Engineer: The target is a death-on-curing family toxin from a type II toxin-antitoxin system of Gemmata sp. JC673, possibly just one domain: MTFLTVEQILEIHTEVIRLHGGDPAVHDHGLIESAAYQPQATFDGRYLNPTLPDMASALGFSLTSNHGFKDGNKRIGFTAMDVFLRLNGYKVEADVDDAERVALAVAAHQMNRNDFTEWVRAHIVPLTTE

The starting nanobody is: QVQLQESGGGLVQAGGSLRLSCAASGRSVSQISYGWFRQAPGKEREFVAAIQAYEGSTKYVDSVKGRFTISRDNSKNTVYLEMNSLKPEDTAVYYCGASLLPLEDPSDPSEYAYWGQGTQVTVSS

A model of the two together, with the target as the first chain:
Amino acid sequence: MTFLTVEQILEIHTEVIRLHGGDPAVHDHGLIESAAYQPQATFDGRYLNPTLPDMASALGFSLTSNHGFKDGNKRIGFTAMDVFLRLNGYKVEADVDDAERVALAVAAHQMNRNDFTEWVRAHIVPLTTE
Amino acid sequence: QVQLQESGGGLVQAGGSLRLSCAASGRSVSQISYGWFRQAPGKEREFVAAIQAYEGSTKYVDSVKGRFTISRDNSKNTVYLEMNSLKPEDTAVYYCGASLLPLEDPSDPSEYAYWGQGTQVTVSS
């Protein structure tokens, strides 16, 4: 299992802001560090998020809802989750409007972690090489 | 930050071959999406070829399919464009572009955040 570092998340956020606009400033670096750690968090020697969908959901949900960045929290949440999946041989495959609806719901605290995890589980596919 | 340096351009006769290199610094080439673009005088920059971060899938513009091959070498942290059966119409400055994100549309230059300075390819008849 390959995890994203805080530095990688910050670099991805900068590129997200370049493409989609907004303020690149960080509100709270500690919230970004917390979100980045969630996929690999352990208790009693076991992952708290034991499957790839659980880990991806923990990352995406935390980045989206923790509000560690001034702008782009929804987009960094989904983008970082997708990059994490790709590092581990998968990707998100979902209708663009549905993914946007889900991201907005997470950001507005209208979708809990469990429901988001089930959405992620239903929308990840293996990468194909060409 | 990713820094890109193209090399390998030059003058070649029609039917000849060249290999362009795009050396990257700052991050592993396997975690970066790359595109080769070219620009002839008085024309817009046009897409040539791309390779996606991670899985390494490739895309080519139709006019170069079967003649050009994009590849990457992780040990040298370098992306290549092998150009065979070159035609005068291939004459251009070739640019290497990079993105830290998977590309949704590899042919769209706005998806690439980093660019090299370009290398001249001239194909004489």
């Amino acid at each position: 299992m390959t995890f994203l570092t805080v530095e990688q998340i910050l670099e991805i956020h900068t590129e997200v802001i370049r493409l989609h606009g907004g303020d690149p400033a960080v509100h709270d670096h500690g919230l970004i560090e917390s979100a980045a750690y969630q996929p690999q968090a352990t208790f009693d020697g076991r992952y708290l998020n034991p499957t790839l969908p659980d880990m991806a959901s923990a990352l995406g949900f935390s980045l989206t809802s923790n509000h560690g960045f001034k702008d782009g929290n929804k987009r960094i949440g989904f983008t970082a989750m997708d990059v994490f999946l790709r590092l581990n041989g998968y990707k998100v495959e979902a209708d663009v409007d549905d993914a946007e609806r889900v991201a907005l719901a997470v950001a507005a605290h209208q979708m809990n972690r469990n429901d988001f995890t089930e959405w992620v589980r239903a929308h990840i596919v293996p990468l194909t090489t060409e | 930050q990713v820094q890109l340096q193209e090399s390998g351009g030059g003058l070649v006769q029609a039917g000849g071959s060249l290999r362009l290199s795009c050396a990257a610094s700052g991050r592993s080439v396997s975690q970066i999406s790359y595109g080769w673009f070219r620009q002839a005088p008085g024309k817009e920059r046009e897409f040539v070829a791309a390779i996606q971060a991670y899985e390494g899938s490739t895309k080519y513009v139709d006019s170069v399919k079967g003649r050009f091959t994009i590849s990457r070498d992780n040990s040298k942290n370098t992306v290549y464009l092998e150009m065979n059966s070159l035609k005068p119409e291939d004459t251009a400055v070739y640019y290497c572009g990079a993105s830290l994100l998977p590309l949704e549309d590899p042919s769209d230059p706005s998806e690439y955040a980093y660019w090299g300075q370009g290398t001249q390819v001239t194909v004489s008849s």

How does it sit?

Analyst: The structures and binding effects here all come from computation, with nothing measured. Numbering is sequential along each chain, not an antibody scheme.

The nanobody mainly meets helices. In CDR3, S99 and the backbone of L100 hydrogen-bond to target E15, while L100, L101 and A113 pack around it. S110 reaches target R18, and P102 rests on target R86. CDR2's Y54 and E55 also engage R86, and CDR1's R27 forms a salt bridge with target E11.

Engineer: Take S57Q in CDR2, where the serine only grazes target E130. How does it compare with the parent sequence, our best so far?

Analyst: It ranks worse, with no reliable binding pose. So faint an original contact doesn't explain why.

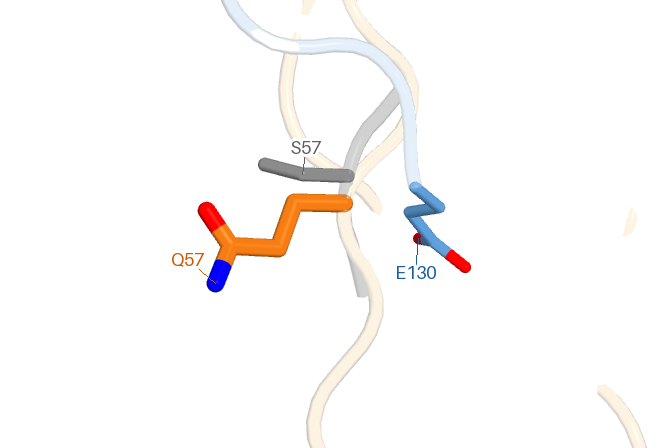
S57Q beside target E130, with the old side chain gray, the new one orange and target residues blue. Dashes in these pictures mark polar contacts in a single prediction; the text counts only contacts that most of the models share.

Engineer: What about L101F/A113W in CDR3? L101 lies against target I12 and E15, and A113 against E15 and R18.

Analyst: The pair is computed to be strongly unfavorable, and its placement is uncertain. Two large rings may crowd the helix.

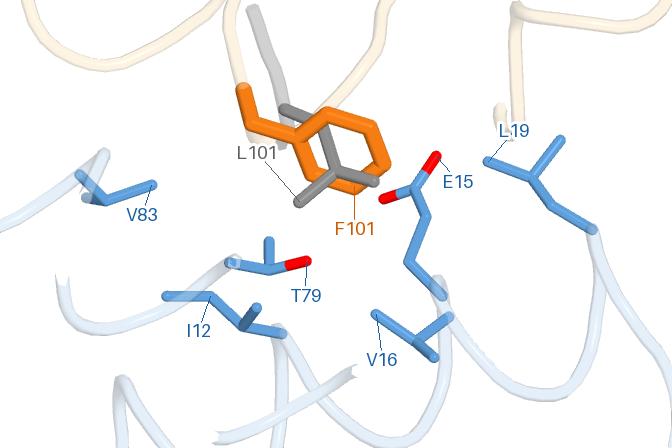
L101F overlaid on the parent's pose, near target I12, E15 and V16.

Engineer: And L101F alone, at that same I12 and E15 contact?

Analyst: It ranks worse, though less severely, again without a dependable pose. Being hydrophobic seems insufficient here, and the tryptophan probably adds its own cost in the pair.

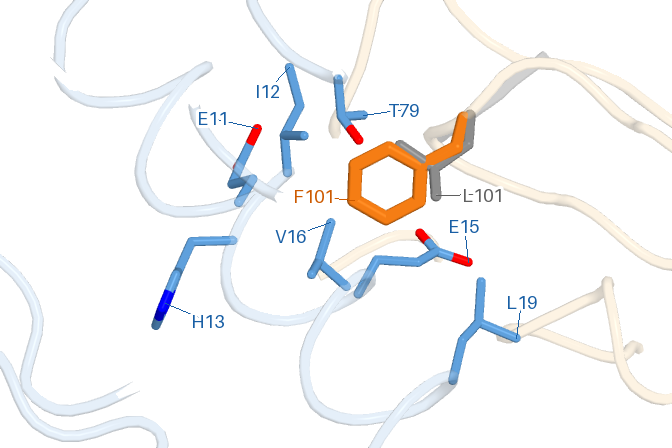
L101F superimposed on the parent's pose, with target I12, E15 and T79.

Engineer: Consider L100F/A113V. L100 touches target E11 and E15, and A113 touches E15 and R18.

Analyst: This candidate is computed to be unfavorable, and no clear pose emerges. Both substitutions add bulk near target E15, but either could be responsible.

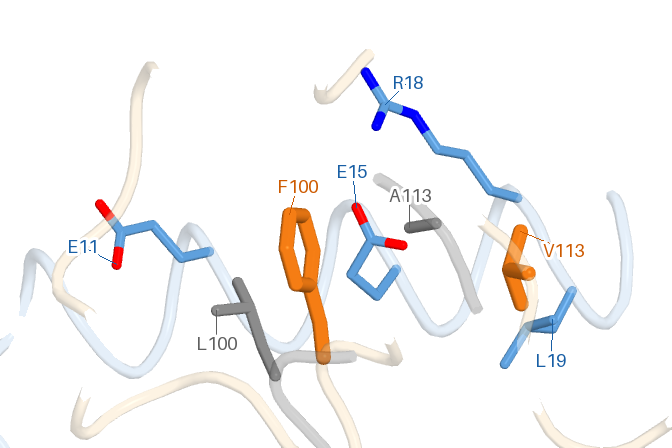
L100F/A113V with target E11, E15, R18 and L19.

Engineer: L101N puts an amide where leucine meets target I12 and E15. What happens?

Analyst: It ranks far worse and cannot be placed with confidence. A short polar side chain probably replaces leucine's nonpolar packing poorly.

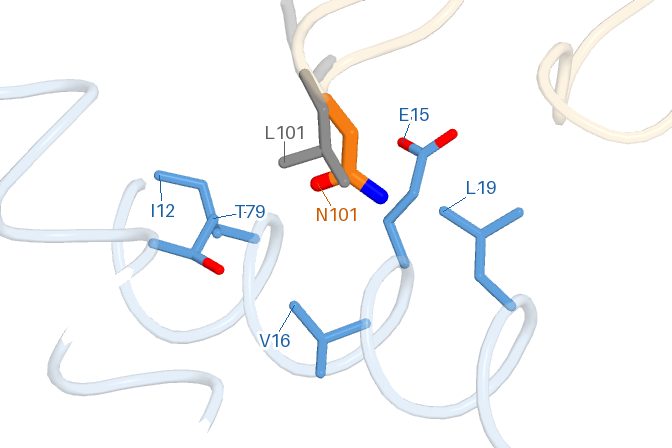
L101N laid onto the parent's pose, near target I12, E15 and V16.

Engineer: How about Y54F/E111Y? CDR2's Y54 sits against target R86 and L87, while CDR3's E111 only brushes target E15, R18 and L19.

Analyst: This ranks better and becomes the parent sequence. F54 keeps the same partners without the hydroxyl. Y111 packs against target L19, and its backbone hydrogen-bonds to R18. Covering L19 and removing a negative charge near E15 could both help, but neither substitution can be credited separately.

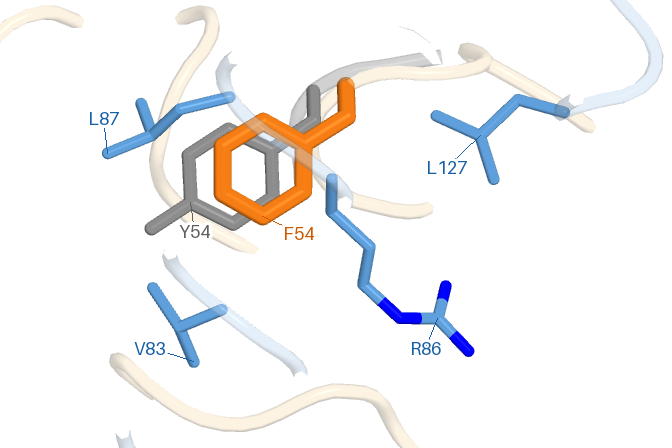
Y54F with target V83, R86, L87 and L127.

Engineer: S99A removes the hydroxyl from a serine that hydrogen-bonds to target E15. What is the effect?

Analyst: It is computed to be unfavorable. Alanine makes no stable contact, and the backbone hydrogen bonds from L100 to target E15 and Y111 to target R18 disappear, despite some new packing elsewhere. The serine may hold the loop in register.

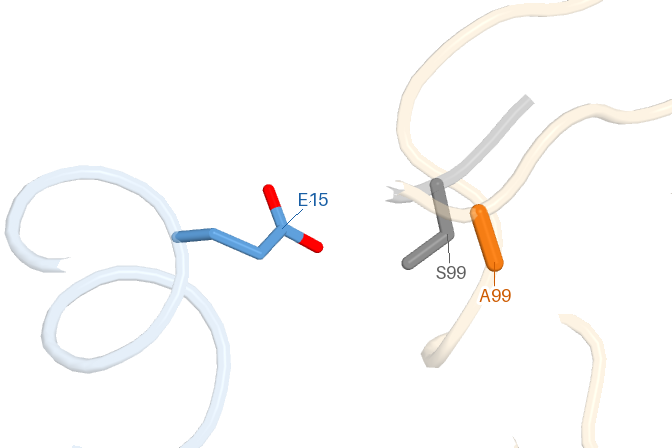
S99A beside target E15.

Engineer: And S99F, with a ring replacing that same partner of target E15?

Analyst: That ranks far worse. F99 leans on target E15 and L19, but L100 and A113 lose their hold on E15. The ring cannot supply serine's hydrogen bond and probably displaces its neighbors too.

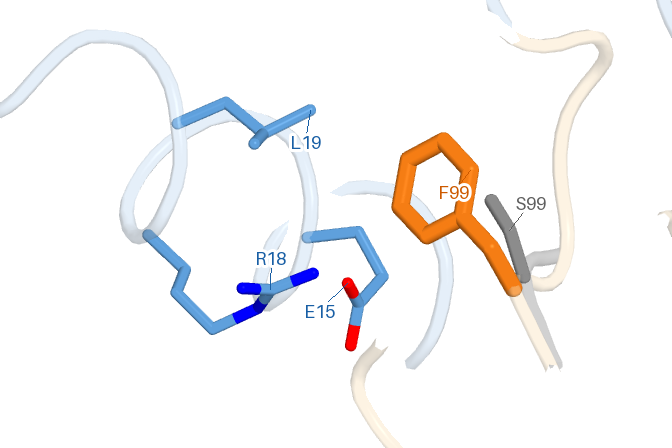
S99F with target E15, R18 and L19.

Engineer: Take E55D/S110E. E55 forms a salt bridge with target R86, and S110's backbone hydrogen-bonds to target R18.

Analyst: The ranking is essentially unchanged, so the parent sequence stays. D55 rests against target L127 instead, and E110 keeps the backbone bond, which needs no particular side chain. Elsewhere, R27 loses its salt bridge to target E11 while V29 picks up target Q8, so gains and losses may cancel.

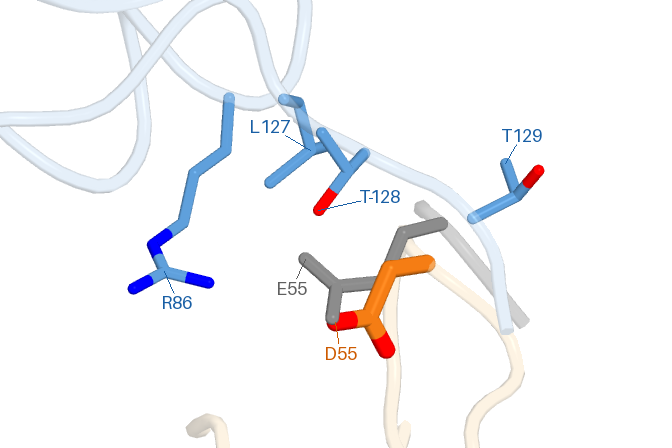
E55D with target R86, L127 and T128.

Engineer: What does E55D do alone, shortening the acid paired with target R86?

Analyst: It is computed to be about neutral and isn't kept. The salt bridge gives way to a backbone-to-backbone hydrogen bond with target E130, suggesting that the bridge is replaceable in this parent.

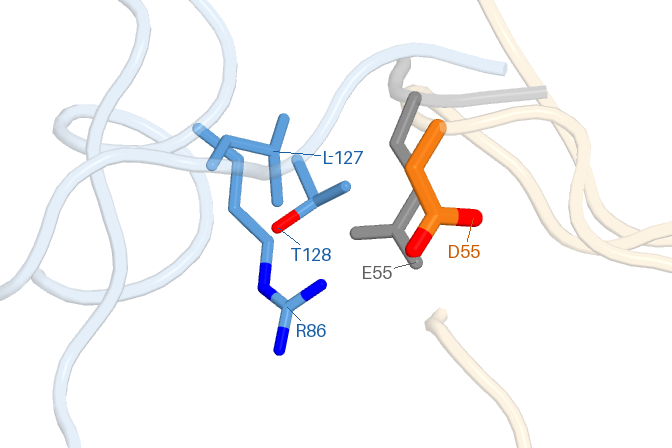
E55D near target R86, L127 and T128.

Engineer: What of L101Q? In this parent, the leucine only lightly touches target I12, E15, L19 and T79.

Analyst: It ranks far worse, leaving no trustworthy pose. Such light contacts don't account for that, so leucine may also help shape CDR3.

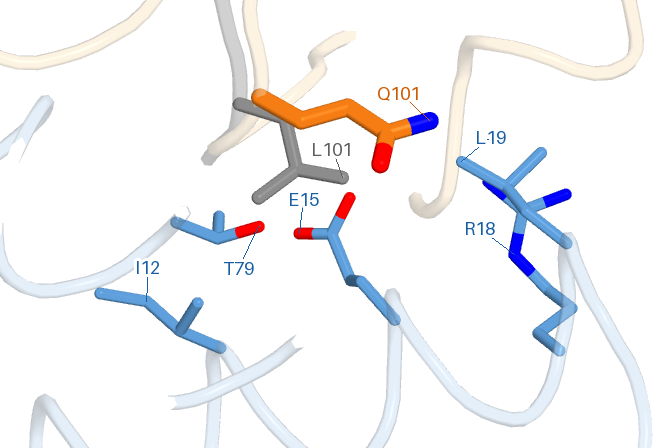
L101Q overlaid on the parent's pose, with target I12, E15, L19 and T79.

Engineer: Consider S99A/L100S. Both original residues hydrogen-bond to target E15, L100 through its backbone, and L100 also packs against E11 and E15.

Analyst: The combination is computed to be highly unfavorable, and the pose becomes uncertain. It costs more than S99A alone, which suggests that L100's side chain contributes packing serine cannot supply.

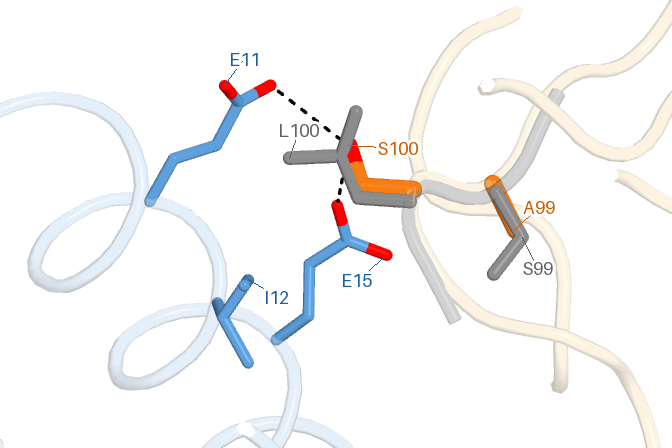
S99A/L100S with target E11, I12 and E15.

Engineer: P102L changes the CDR3 proline resting on target R86. How does it fare?

Analyst: It ranks far better and is carried forward as the parent sequence. Leucine still packs against R86. The nanobody's E55 gains packing and a salt bridge with target K91, plus a hydrogen bond to the backbone of target T128, while A113 leaves target R18. Leucine may fit the nonpolar stem of R86 better, or a freer backbone may let the nanobody settle differently.

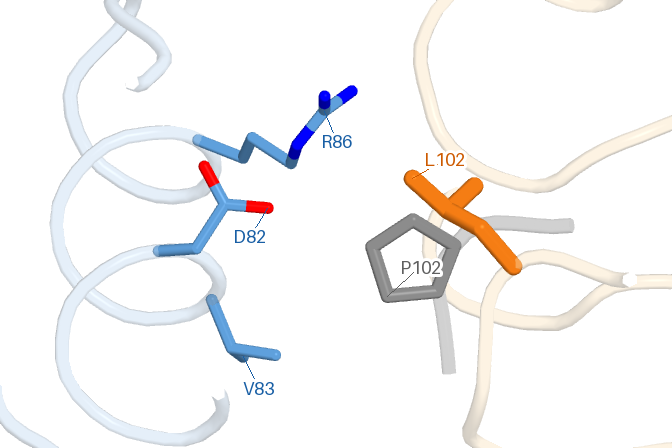
P102L with target D82, V83 and R86.

Engineer: What about L101D, with the leucine now against target E15 and V16?

Analyst: It is computed to be very unfavorable, with no settled pose. Aspartate probably sacrifices nonpolar packing while bringing a negative charge up to E15.

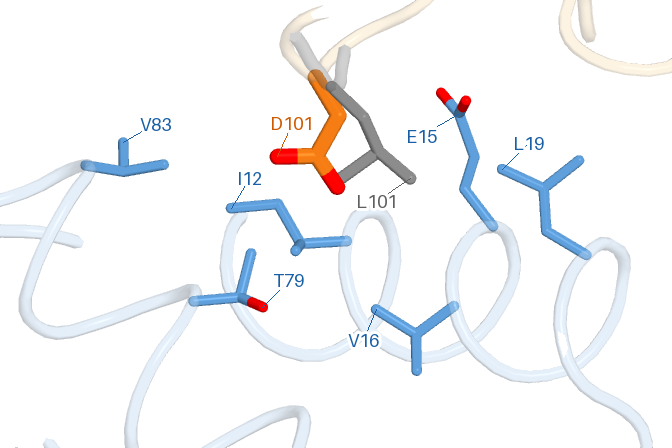
L101D laid onto the parent's pose, near target I12, E15 and V16.

Engineer: And L102H, where leucine contacts target R86?

Analyst: The candidate ranks far worse. Histidine still touches R86, but E55 loses its links to target K91 and the T128 backbone. Since proline lacks those links too, leucine's shape and nonpolar character may matter more than simply removing proline.

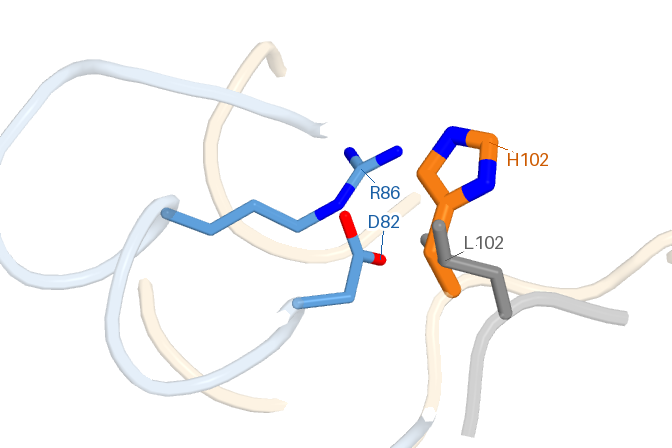
L102H with target D82 and R86.

Engineer: How does L101Q fare in this parent, replacing the leucine against target E15 and V16?

Analyst: Again it ranks far worse. Glutamine hydrogen-bonds to target E15 and touches T79, but that apparently cannot make up for leucine's nonpolar fit.

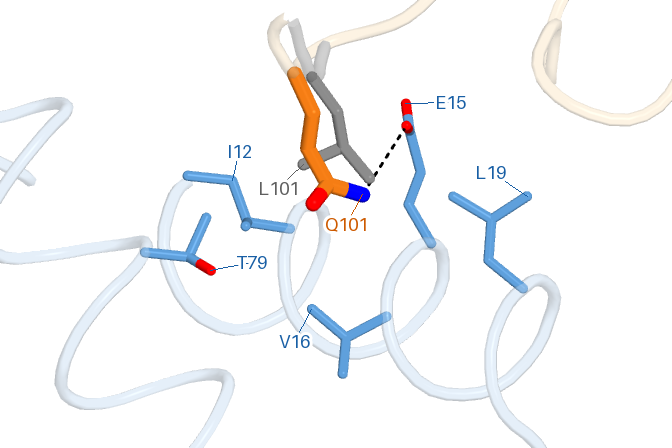
L101Q with target I12, E15, V16 and T79.

Engineer: Which design is best overall?

Analyst: The one carrying Y54F/P102L/E111Y. It ranks far better than the start, and its interface is predicted with confidence: QVQLQESGGGLVQAGGSLRLSCAASGRSVSQISYGWFRQAPGKEREFVAAIQAFEGSTKYVDSVKGRFTISRDNSKNTVYLEMNSLKPEDTAVYYCGASLLLLEDPSDPSYYAYWGQGTQVTVSS

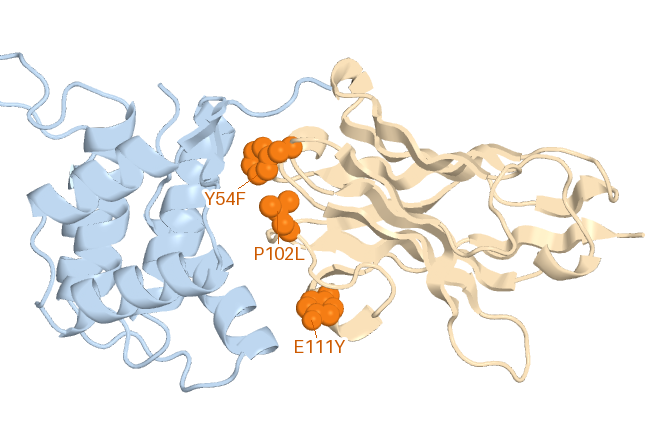
The final complex, with the target pale blue, the nanobody pale orange and side chains differing from the start as orange spheres.

Engineer: So what does this target want from a binder?

Analyst: The predictions favor gripping two patches. Around target E15, they favor a small hydrogen-bond donor at binder position 99 and leucines at 100 and 101. Position 101 is especially particular, since aromatic, amide and acidic replacements all rank worse. Tyrosine at 111 covers target L19, though its benefit is only seen together with F54.

Around target R86 and L87, they favor leucine at binder position 102, with an aromatic ring at 54 and glutamate at 55 reaching target R86, K91 and T128. Aspartate at 55 is tolerated before P102L, but untested afterward.

They argue against rings at binder position 99, histidine at 102, glutamine at 57 and, less certainly, added bulk at 100 or 113. On this surface, a new contact helps little in the predictions if it disrupts the existing fit around target E15.